Edits to a nanobody against a Neptunomonas protein-tyrosine-phosphatase

A phenylalanine, next to a tyrosine in a surface loop, marks the site considered here on a protein-tyrosine-phosphatase from Neptunomonas. Several of the starting nanobody's side chains gather around its ring. All structures and binding outcomes below are computed predictions, not measurements.

Target sequence: MLRRIFEKVLKSEPESKVLVVCMENICRSPMAEGALKRQLELAGVGTRVKVESAGVIVSAPRSLPDVRAVSVSQTWNIDIRKVRSRKISTEDFFDYDYILAADQPVLNKLIAIKPANAHAVLSLFLTFAGNNEHADLPDPYFGTRAGFETIMDLIGGAAPSIVDRIVQEKLTPKG

Starting nanobody: QVQLQESGGGLVQAGGSLRLSCAASGNPSALLNIGWYRQAPGKEREFVAAIRVLYEDLYADSVKGRFTISRDNAKNTVYLQMNSLKPEDTAVYYCASGPGRYWGQGTQVTVSS

Here is the predicted structure of the unmutated complex.
């Protein structure tokens, strides 16, 4: 009885948490959150890793994702319509193992606001996937749908490597 | 609630200059992310320039070197300085804040040849 209750509690809590961060949390980071969630499900570890997204400067909290982000994600069978924008908080640096920035300006802001005693690993999203250290997810907001398609290609291409790394670092049976 | 008001349009000779203003009221965060767009008669609205926190200013290729976007936080206003104006710059100019949620009413710029 007591052992089964204890095992149920452990099983319901994720073994790792990942936060994807862009500027406003309406384009790049909702798309990346959706892609990582789908990749975790495909890898059979969807309940073991929690993925969320946030923004560093959110002018309109609780906003829906950009309609172009929603539309492009849907063509990849990714549904981001339930995401609501929020600003990153101090608590996030203690709650998440990995905080992945869409681009260098966002990463610089995260480094500047991270508490000294927080252990979250900060990285660029594409760098964490094993891409070029200077590879950014360009901000698509002021462009056209084509920019969103380009971003989705980059995100979708990176998601398997990101998930593989998290599984290897946090979910290994020997670990 | 954010309200945006464009001003500073008018009639100017080719080669002249104008400065457009985008004043925001309501949410102070409205000025963090301001884009300028323009729409000529019979054409689709097109991007002109943007100013955002953390990023360098962004310009359409057609206006680079001629237009400058700037911000005056004390006046809660974003400016578009337009130099070396061409007849092709004739349009209604709009400012927009955030995810395209808040548009101004537009200001007419007419450049005579």
């Amino acid at each position: 009885m007591l052992r089964r209750i204890f095992e149920k509690v452990l099983k319901s809590e994720p073994e790792s948490k990942v936060l994807v961060v862009c500027m406003e949390n309406i384009c790049r980071s909702p798309m990346a959150e959706g892609a990582l969630k789908r990749q975790l499900e495909l890898a059979g570890v969807g309940t073991r890793v929690k993925v969320e997204s946030a923004g560093v400067i959110v002018s309109a909290p609780r906003s829906l994702p950009d309609v172009r982000a929603v539309s492009v994600s849907q063509t990849w069978n990714i549904d981001i319509r339930k995401v609501r924008s929020r600003k990153i908080s101090t608590e996030d640096f203690f709650d998440y193992d990995y905080i992945l920035a869409a681009d260098q300006p966002v990463l610089n802001k995260l480094i500047a606001i991270k508490p000294a005693n927080a252990h979250a690993v900060l990285s660029l999203f594409l760098t964490f996937a094993g891409n070029n250290e200077h590879a950014d997810l360009p901000d698509p907001y002021f462009g056209t749908r084509a920019g969103f398609e380009t971003i989705m290609d980059l995100i979708g291409g990176a998601a398997p490597s990101i998930v593989d790394r998290i599984v290897q670092e946090k979910l290994t049976p020997k670990g | 609630q954010v309200q945006l008001q464009e001003s500073g349009g008018g009639l100017v000779q080719a080669g002249g200059s104008l400065r457009l203003s985008c004043a925001a009221s309501g949410n102070p965060s409205a000025l963090l992310n301001i884009g300028w767009y323009r729409q000529a008669p019979g054409k689709e609205r097109e991007f002109v320039a943007a100013i955002r926190v953390l990023y360098e200013d962004l310009y359409a290729d057609s206006v680079k070197g001629r237009f400058t976007i700037s911000r005056d936080n004390a006046k809660n206003t974003v400016y578009l300085q337009m130099n070396s104006l061409k007849p092709e710059d004739t349009a209604v100019y709009y400012c927009a804040s955030g995810p395209g949620r808040y548009w101004g009413q537009g200001t007419q710029v007419t450049v005579s040849s």

Numbering is sequential along each chain, not by an antibody scheme. Each candidate edits the binder and is compared with the parent sequence, the best design up to that point.

With Tyr55 to Val in CDR2, the binder is predicted to fall far below the parent sequence. Tyr55 packs against target Met23, Asp103 and Pro105 and hydrogen-bonds to target Arg28 and Asp103. Valine is short and nonpolar, probably unable to replace these contacts, and the candidate has no reliable pose.

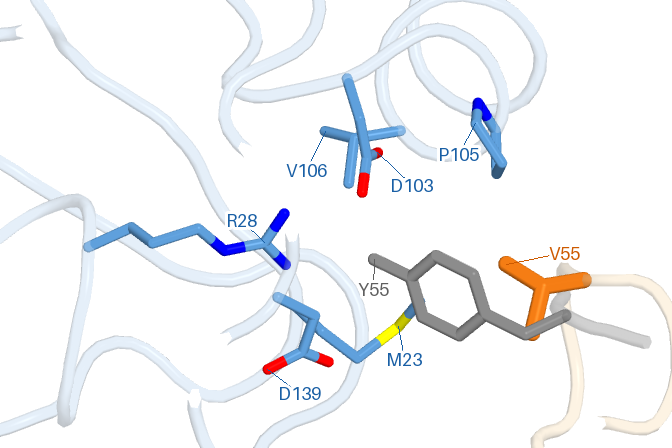
Tyr55 to Val near target Met23, Arg28 and Asp103, with the old side chain gray, the new one orange and target residues blue. In every panel, a dashed line is a polar contact in that particular model; the text counts only contacts that most of the models share.

Changing Arg52 to His, also in CDR2, loosens the predicted hold on the target. Arginine forms a salt bridge with target Asp139 and lies against target Met23 and Phe142. No dependable pose emerges, plausibly because histidine is shorter and mostly uncharged.

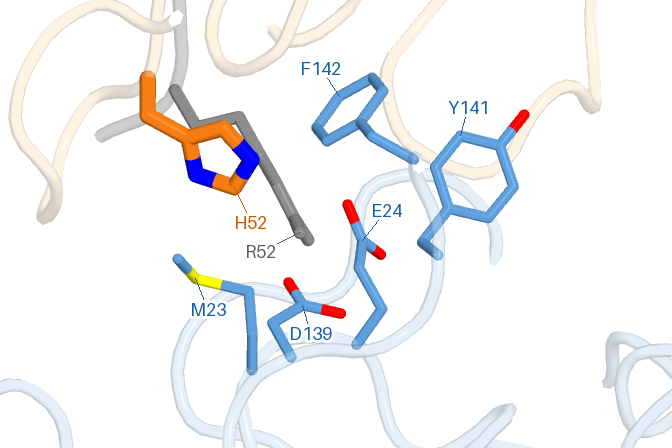
Arg52 to His near target Met23, Asp139 and Phe142.

Tyr55 to Phe is flagged for a large predicted affinity loss. The ring remains and only the hydroxyl goes, yet the binder's placement becomes uncertain. This suggests that the hydrogen bonds to target Arg28 and Asp103 matter beyond ring packing.

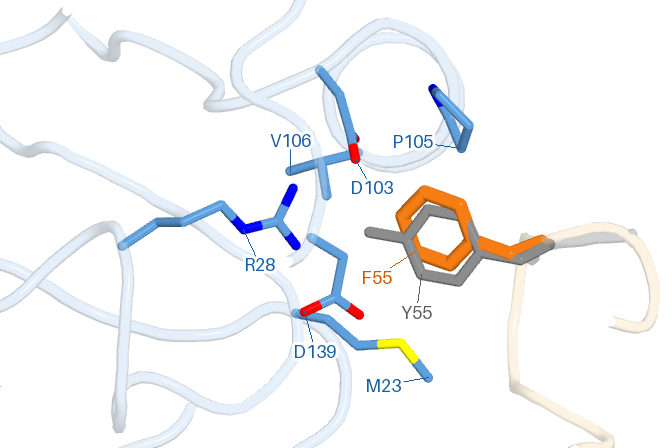
Tyr55 to Phe, laid onto the parent's pose, near target Arg28 and Asp103.

With Ser29 to Asp in CDR1 and Arg101 to Lys in CDR3, the binder is predicted to outperform the parent sequence. Position 29 trades packing on target Ser59 for a salt bridge with target Lys87. Whereas Arg101 only grazes target Ser63 and Leu64, lysine rests on target Ala60 and hydrogen-bonds to the target backbone at Pro61. Either edit could contribute, and both are carried forward.

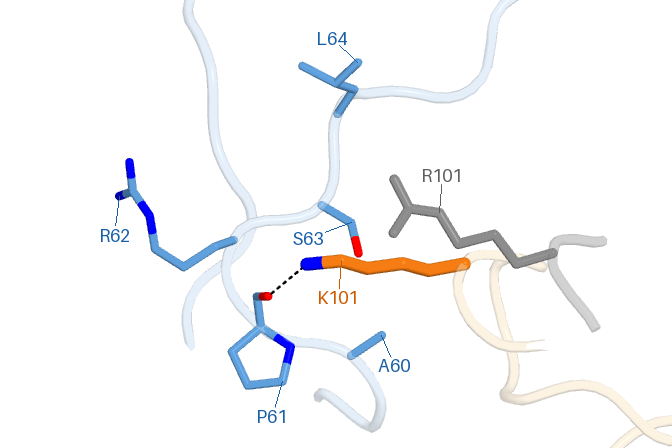
Arg101 to Lys beside target Ala60, Pro61 and Ser63.

Leu32 to Thr in CDR1, together with Tyr55 to Asn, makes the modelled hold much looser. Leu32 had covered target Ile57, and the new binder cannot be placed with confidence. Asparagine can hydrogen-bond but lacks tyrosine's ring and reach, a likely cause that cannot be separated from the threonine's effect.

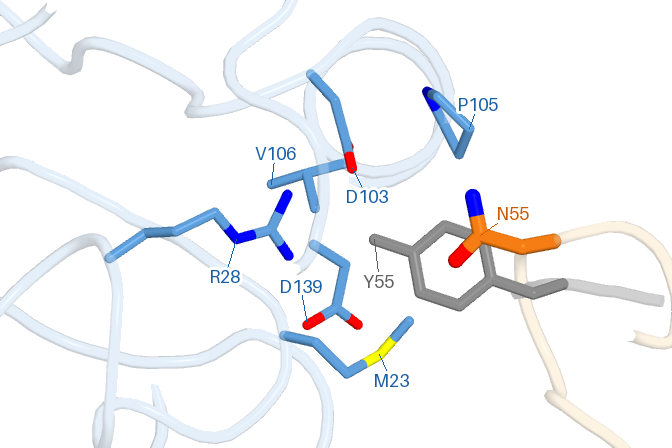
Tyr55 to Asn near target Arg28, Asp103 and Pro105.

For Leu32 to Ile with Tyr55 to Gly, the prediction is a large affinity loss. Isoleucine keeps a hydrophobic group for target Ile57, but glycine offers no side chain to target Arg28 or Asp103. With no settled pose and tyrosine gone, the candidate says little about position 32.

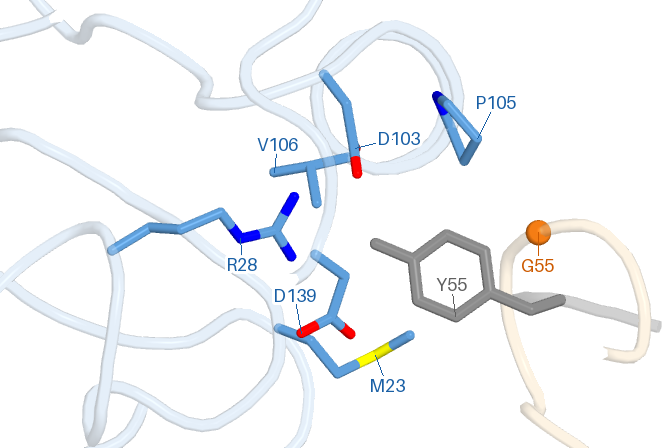
Tyr55 to Gly near target Met23, Arg28 and Asp103.

With Asp29 to Val and Ala30 to Ser in CDR1, the binder underperforms the parent sequence in the prediction. The salt bridge to target Lys87 disappears, and neither new residue keeps a steady contact. Binder Leu32 also leaves target Ile57. The lost charge is a reasonable explanation, though the serine may share responsibility.

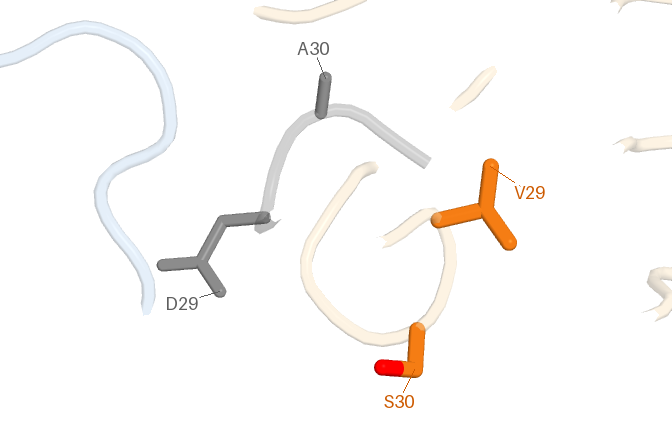
Asp29 to Val and Ala30 to Ser, with the old binder laid onto the new pose and no target residue close enough to draw.

Changing Tyr55 to Trp greatly loosens the computed hold. Again there is no trustworthy pose. Tryptophan is aromatic and can donate a hydrogen bond, but its bulk and differently placed donor probably fit poorly among target Met23, Arg28 and Asp103.

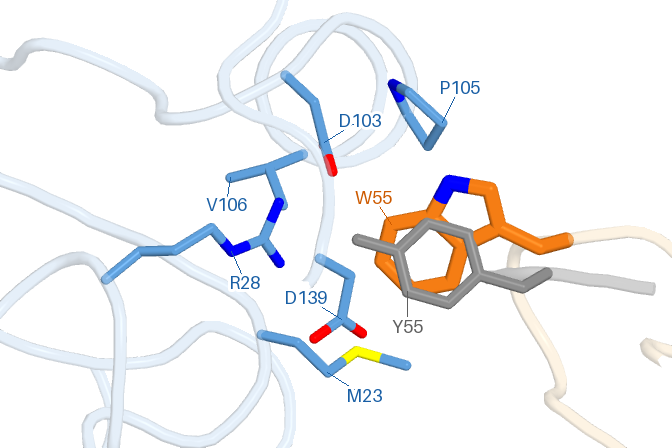
Tyr55 to Trp near target Met23, Arg28 and Asp103.

Val53 to Ala in CDR2 with Pro99 to Thr in CDR3 is flagged for a predicted affinity gain. Valine has no steady contact in this parent, and alanine merely brushes target Ile57. Threonine packs on target Glu24 and Ile26, as proline does. Elsewhere, binder Asn27 gains hydrogen bonds to the target backbone at Val58 and Ser59, and binder Asp29 meets target Ile57. The binder may be seating better overall, though neither edit can be credited alone. Both are kept.

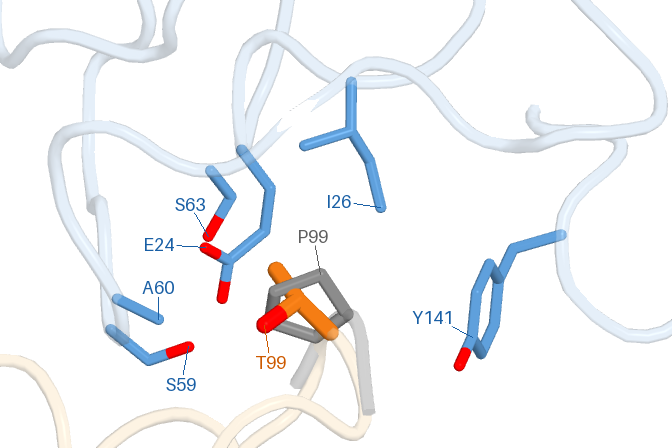
Pro99 to Thr beside target Glu24, Ile26 and Ser63.

With Leu32 to Met, the binder is predicted to surpass the parent sequence. Both side chains pack on target Ile57, but binder Asn33 now hydrogen-bonds to that residue's backbone, and binder Lys101 reaches target Ser63. Flexible, unbranched methionine may let its neighbors settle more closely. It joins the parent sequence.

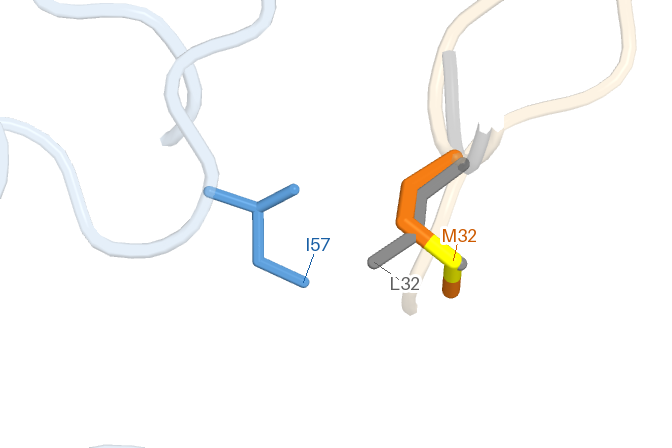
Leu32 to Met beside target Ile57.

Changing Gly98 to Asp in CDR3 leaves the predicted hold looser. Glycine's backbone hydrogen bond to target Ser59 gives way to one with target Tyr141, and aspartate packs on target Tyr141 and Phe142. Its negative charge, however, lies near target Glu24, and repulsion probably outweighs the added packing.

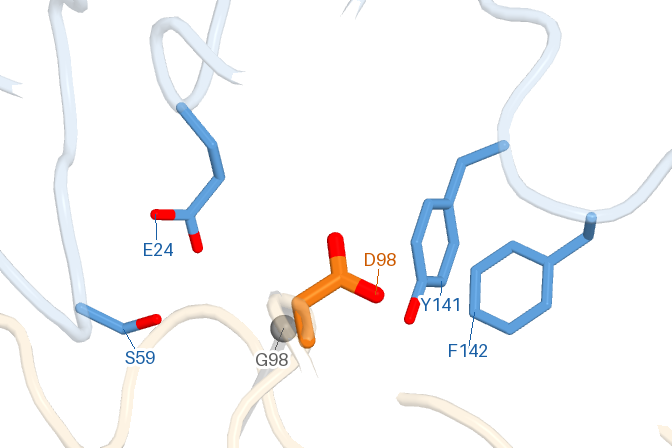
Gly98 to Asp near target Glu24, Ser59, Tyr141 and Phe142.

Asp29 to Ser brings a large predicted affinity loss. By this stage aspartate packs on target Ile57, Val58 and Lys87, hydrogen-bonds to the Val58 backbone and pairs with the Lys87 charge. Serine only skims target Val58 and Ser59. This single edit shows aspartate's value in this parent, probably through both charge and fit.

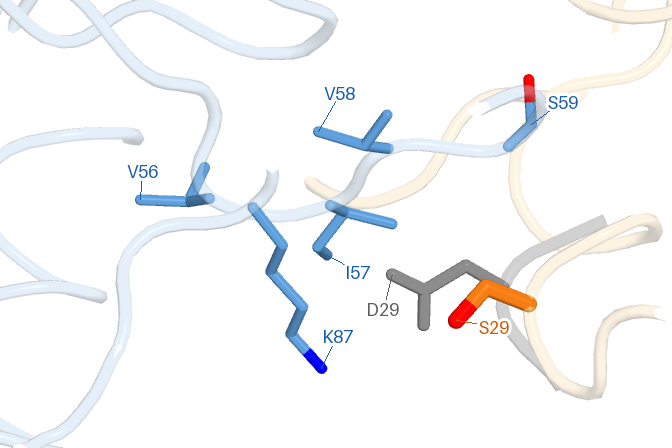
Asp29 to Ser near target Ile57, Val58 and Lys87.

With Tyr55 to Asn and Gly98 to Leu, the binder is expected to do far worse than the parent sequence. The edits remove tyrosine, which now also packs on target Asp139, and add bulk where glycine's backbone meets target Ser59. No reliable pose results, as with the earlier Tyr55 replacements, so leucine's own effect is unknown.

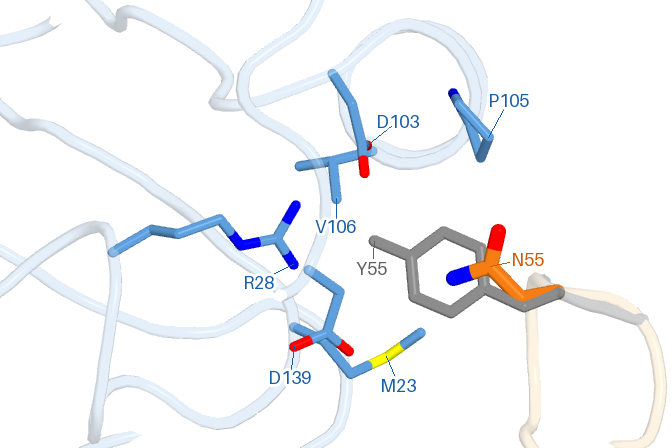
Tyr55 to Asn, laid onto the parent's pose, near target Arg28, Asp103 and Asp139.

Changing Ala53 to Leu weakens the modelled hold. Alanine now touches target Met23 and Ile57, whereas leucine keeps only Ile57. Binder Asn33 loses its packing on target Glu24 and its hydrogen bond to the target Ile57 backbone. The larger side chain seems to unsettle the nearby interface.

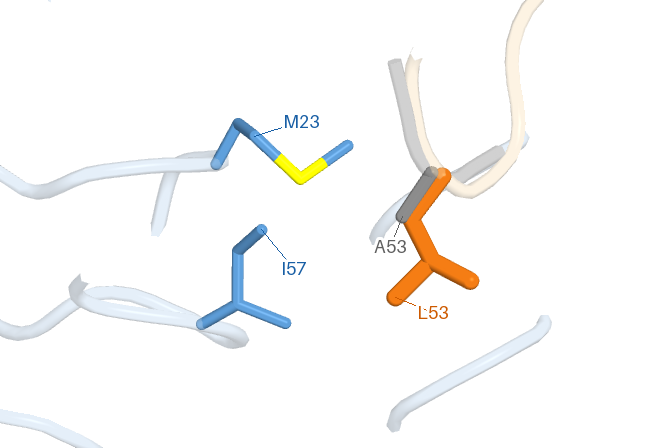
Ala53 to Leu near target Met23 and Ile57.

Ala30 to Ser with Ala53 to Ile is flagged for a large computed affinity loss. Serine turns a glancing contact with target Ser59 into packing and a hydrogen bond to its backbone, but binder Asn27 loses its bonds to the target backbone at Val58 and Ser59. Isoleucine, like leucine, keeps target Ile57 and loses Met23. Serine may displace Asn27, or isoleucine may shift the binder; the two effects are not separated.

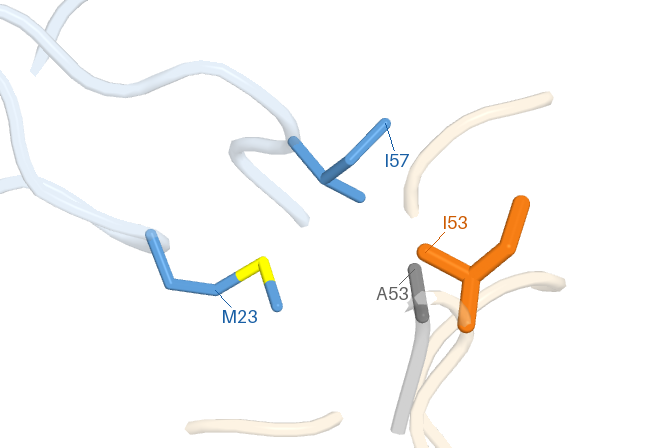
Ala53 to Ile near target Met23 and Ile57.

With Leu31 to Ile in CDR1, the binder is predicted to improve on the parent sequence. Neither residue touches the target steadily. Binder Asn27 gains packing on target Pro61, while binder Asp29 loses packing on target Val58. These contacts do not clearly explain the gain, which may reflect loop shape. The edit is retained.

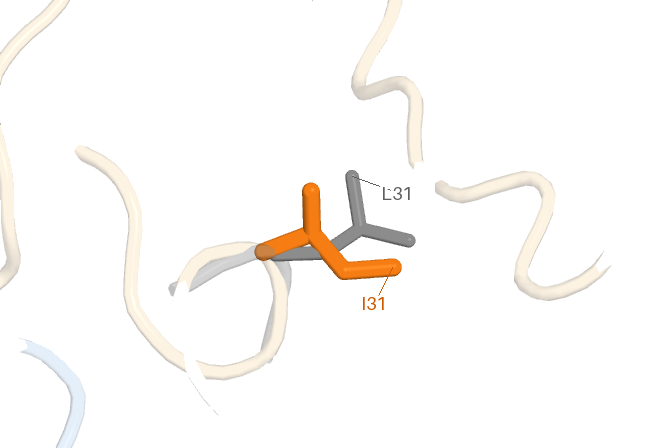
Leu31 to Ile, with no target residue close enough to draw.

Changing Ser97 to Gln in CDR3 makes the predicted hold much looser. Serine only grazes target Ser59 and Ala60, while glutamine packs on both and hydrogen-bonds to the Ser59 backbone. However, binder Asp29 and Asn33 lose their bonds to the target backbone at Val58 and Ile57, respectively. The longer side chain appears to gain its contacts at CDR1's expense.

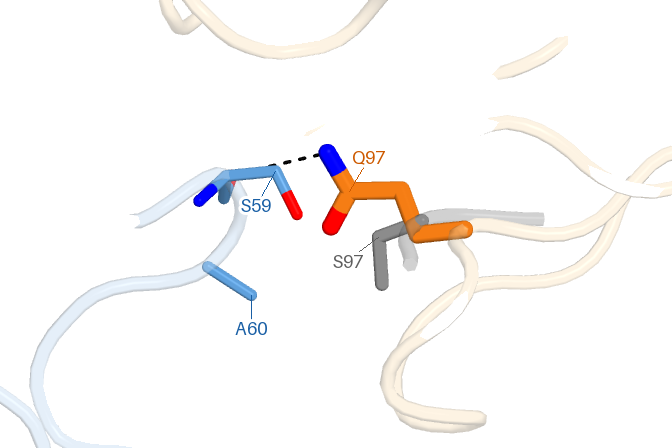
Ser97 to Gln beside target Ser59 and Ala60.

For Thr99 to Asn, the prediction is an affinity loss. Threonine here packs on target Glu24, Ile26 and Ser63 and hydrogen-bonds to Ser63. Asparagine keeps only Ile26 of these, adding packing and a backbone hydrogen bond with target Tyr141. Binder Asn33 also loses its bond to the target Ile57 backbone. Threonine's compact, branched shape and hydroxyl probably suit this spot better.

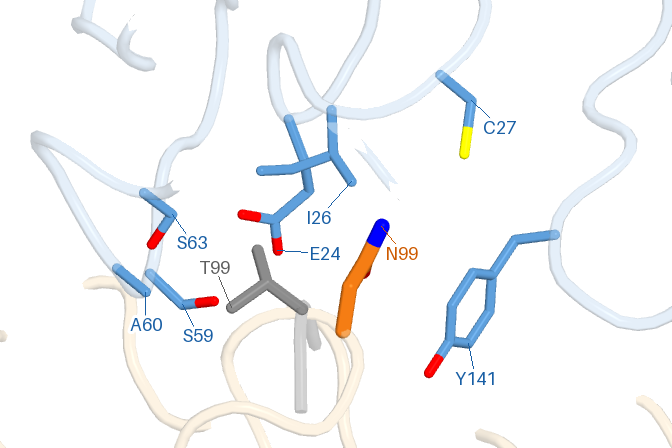
Thr99 to Asn near target Glu24, Ile26, Ser63 and Tyr141.

The best design overall carries Ser29 to Asp, Leu31 to Ile, Leu32 to Met, Val53 to Ala, Pro99 to Thr and Arg101 to Lys. It is predicted to bind far better than the starting nanobody, with a confidently modelled interface.

Final sequence: QVQLQESGGGLVQAGGSLRLSCAASGNPDAIMNIGWYRQAPGKEREFVAAIRALYEDLYADSVKGRFTISRDNAKNTVYLQMNSLKPEDTAVYYCASGTGKYWGQGTQVTVSS

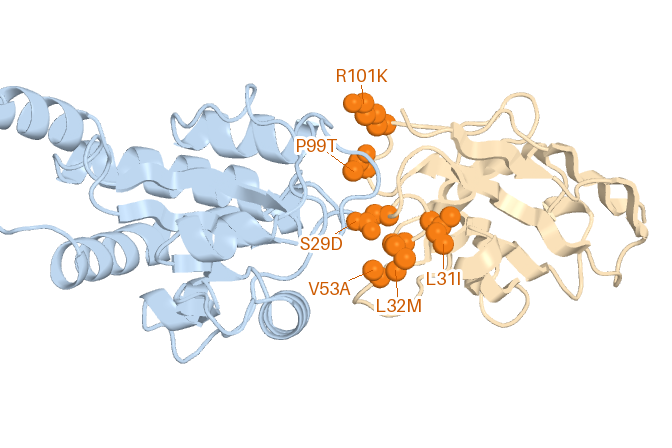
The final complex, with the target pale blue, the binder pale orange and side chains that differ from the start as orange spheres.

The predictions favor keeping tyrosine at binder position 55, where it packs and hydrogen-bonds to target Arg28 and Asp103, and arginine at 52, opposite target Asp139. Binder Phe47, Ala50 and Leu58 surround target Phe142, and binder Leu54 covers a hydrophobic patch that includes target Pro105 and Val106, although these positions are untested.

Along the target loop from Ile57 to Ser63, the predictions favor aspartate at binder position 29, which also pairs with target Lys87, flexible methionine at 32 and threonine at 99. Isoleucine at 31 seems to help indirectly, while lysine at 101 is supported only as part of a pair. Small side chains are preferred at 53, 97 and 98. The edits to avoid are those that replace Tyr55, remove either salt bridge, bring a negative charge near target Glu24, or add bulk that costs binder Asn27, Asp29 and Asn33 their hydrogen bonds to the target backbone.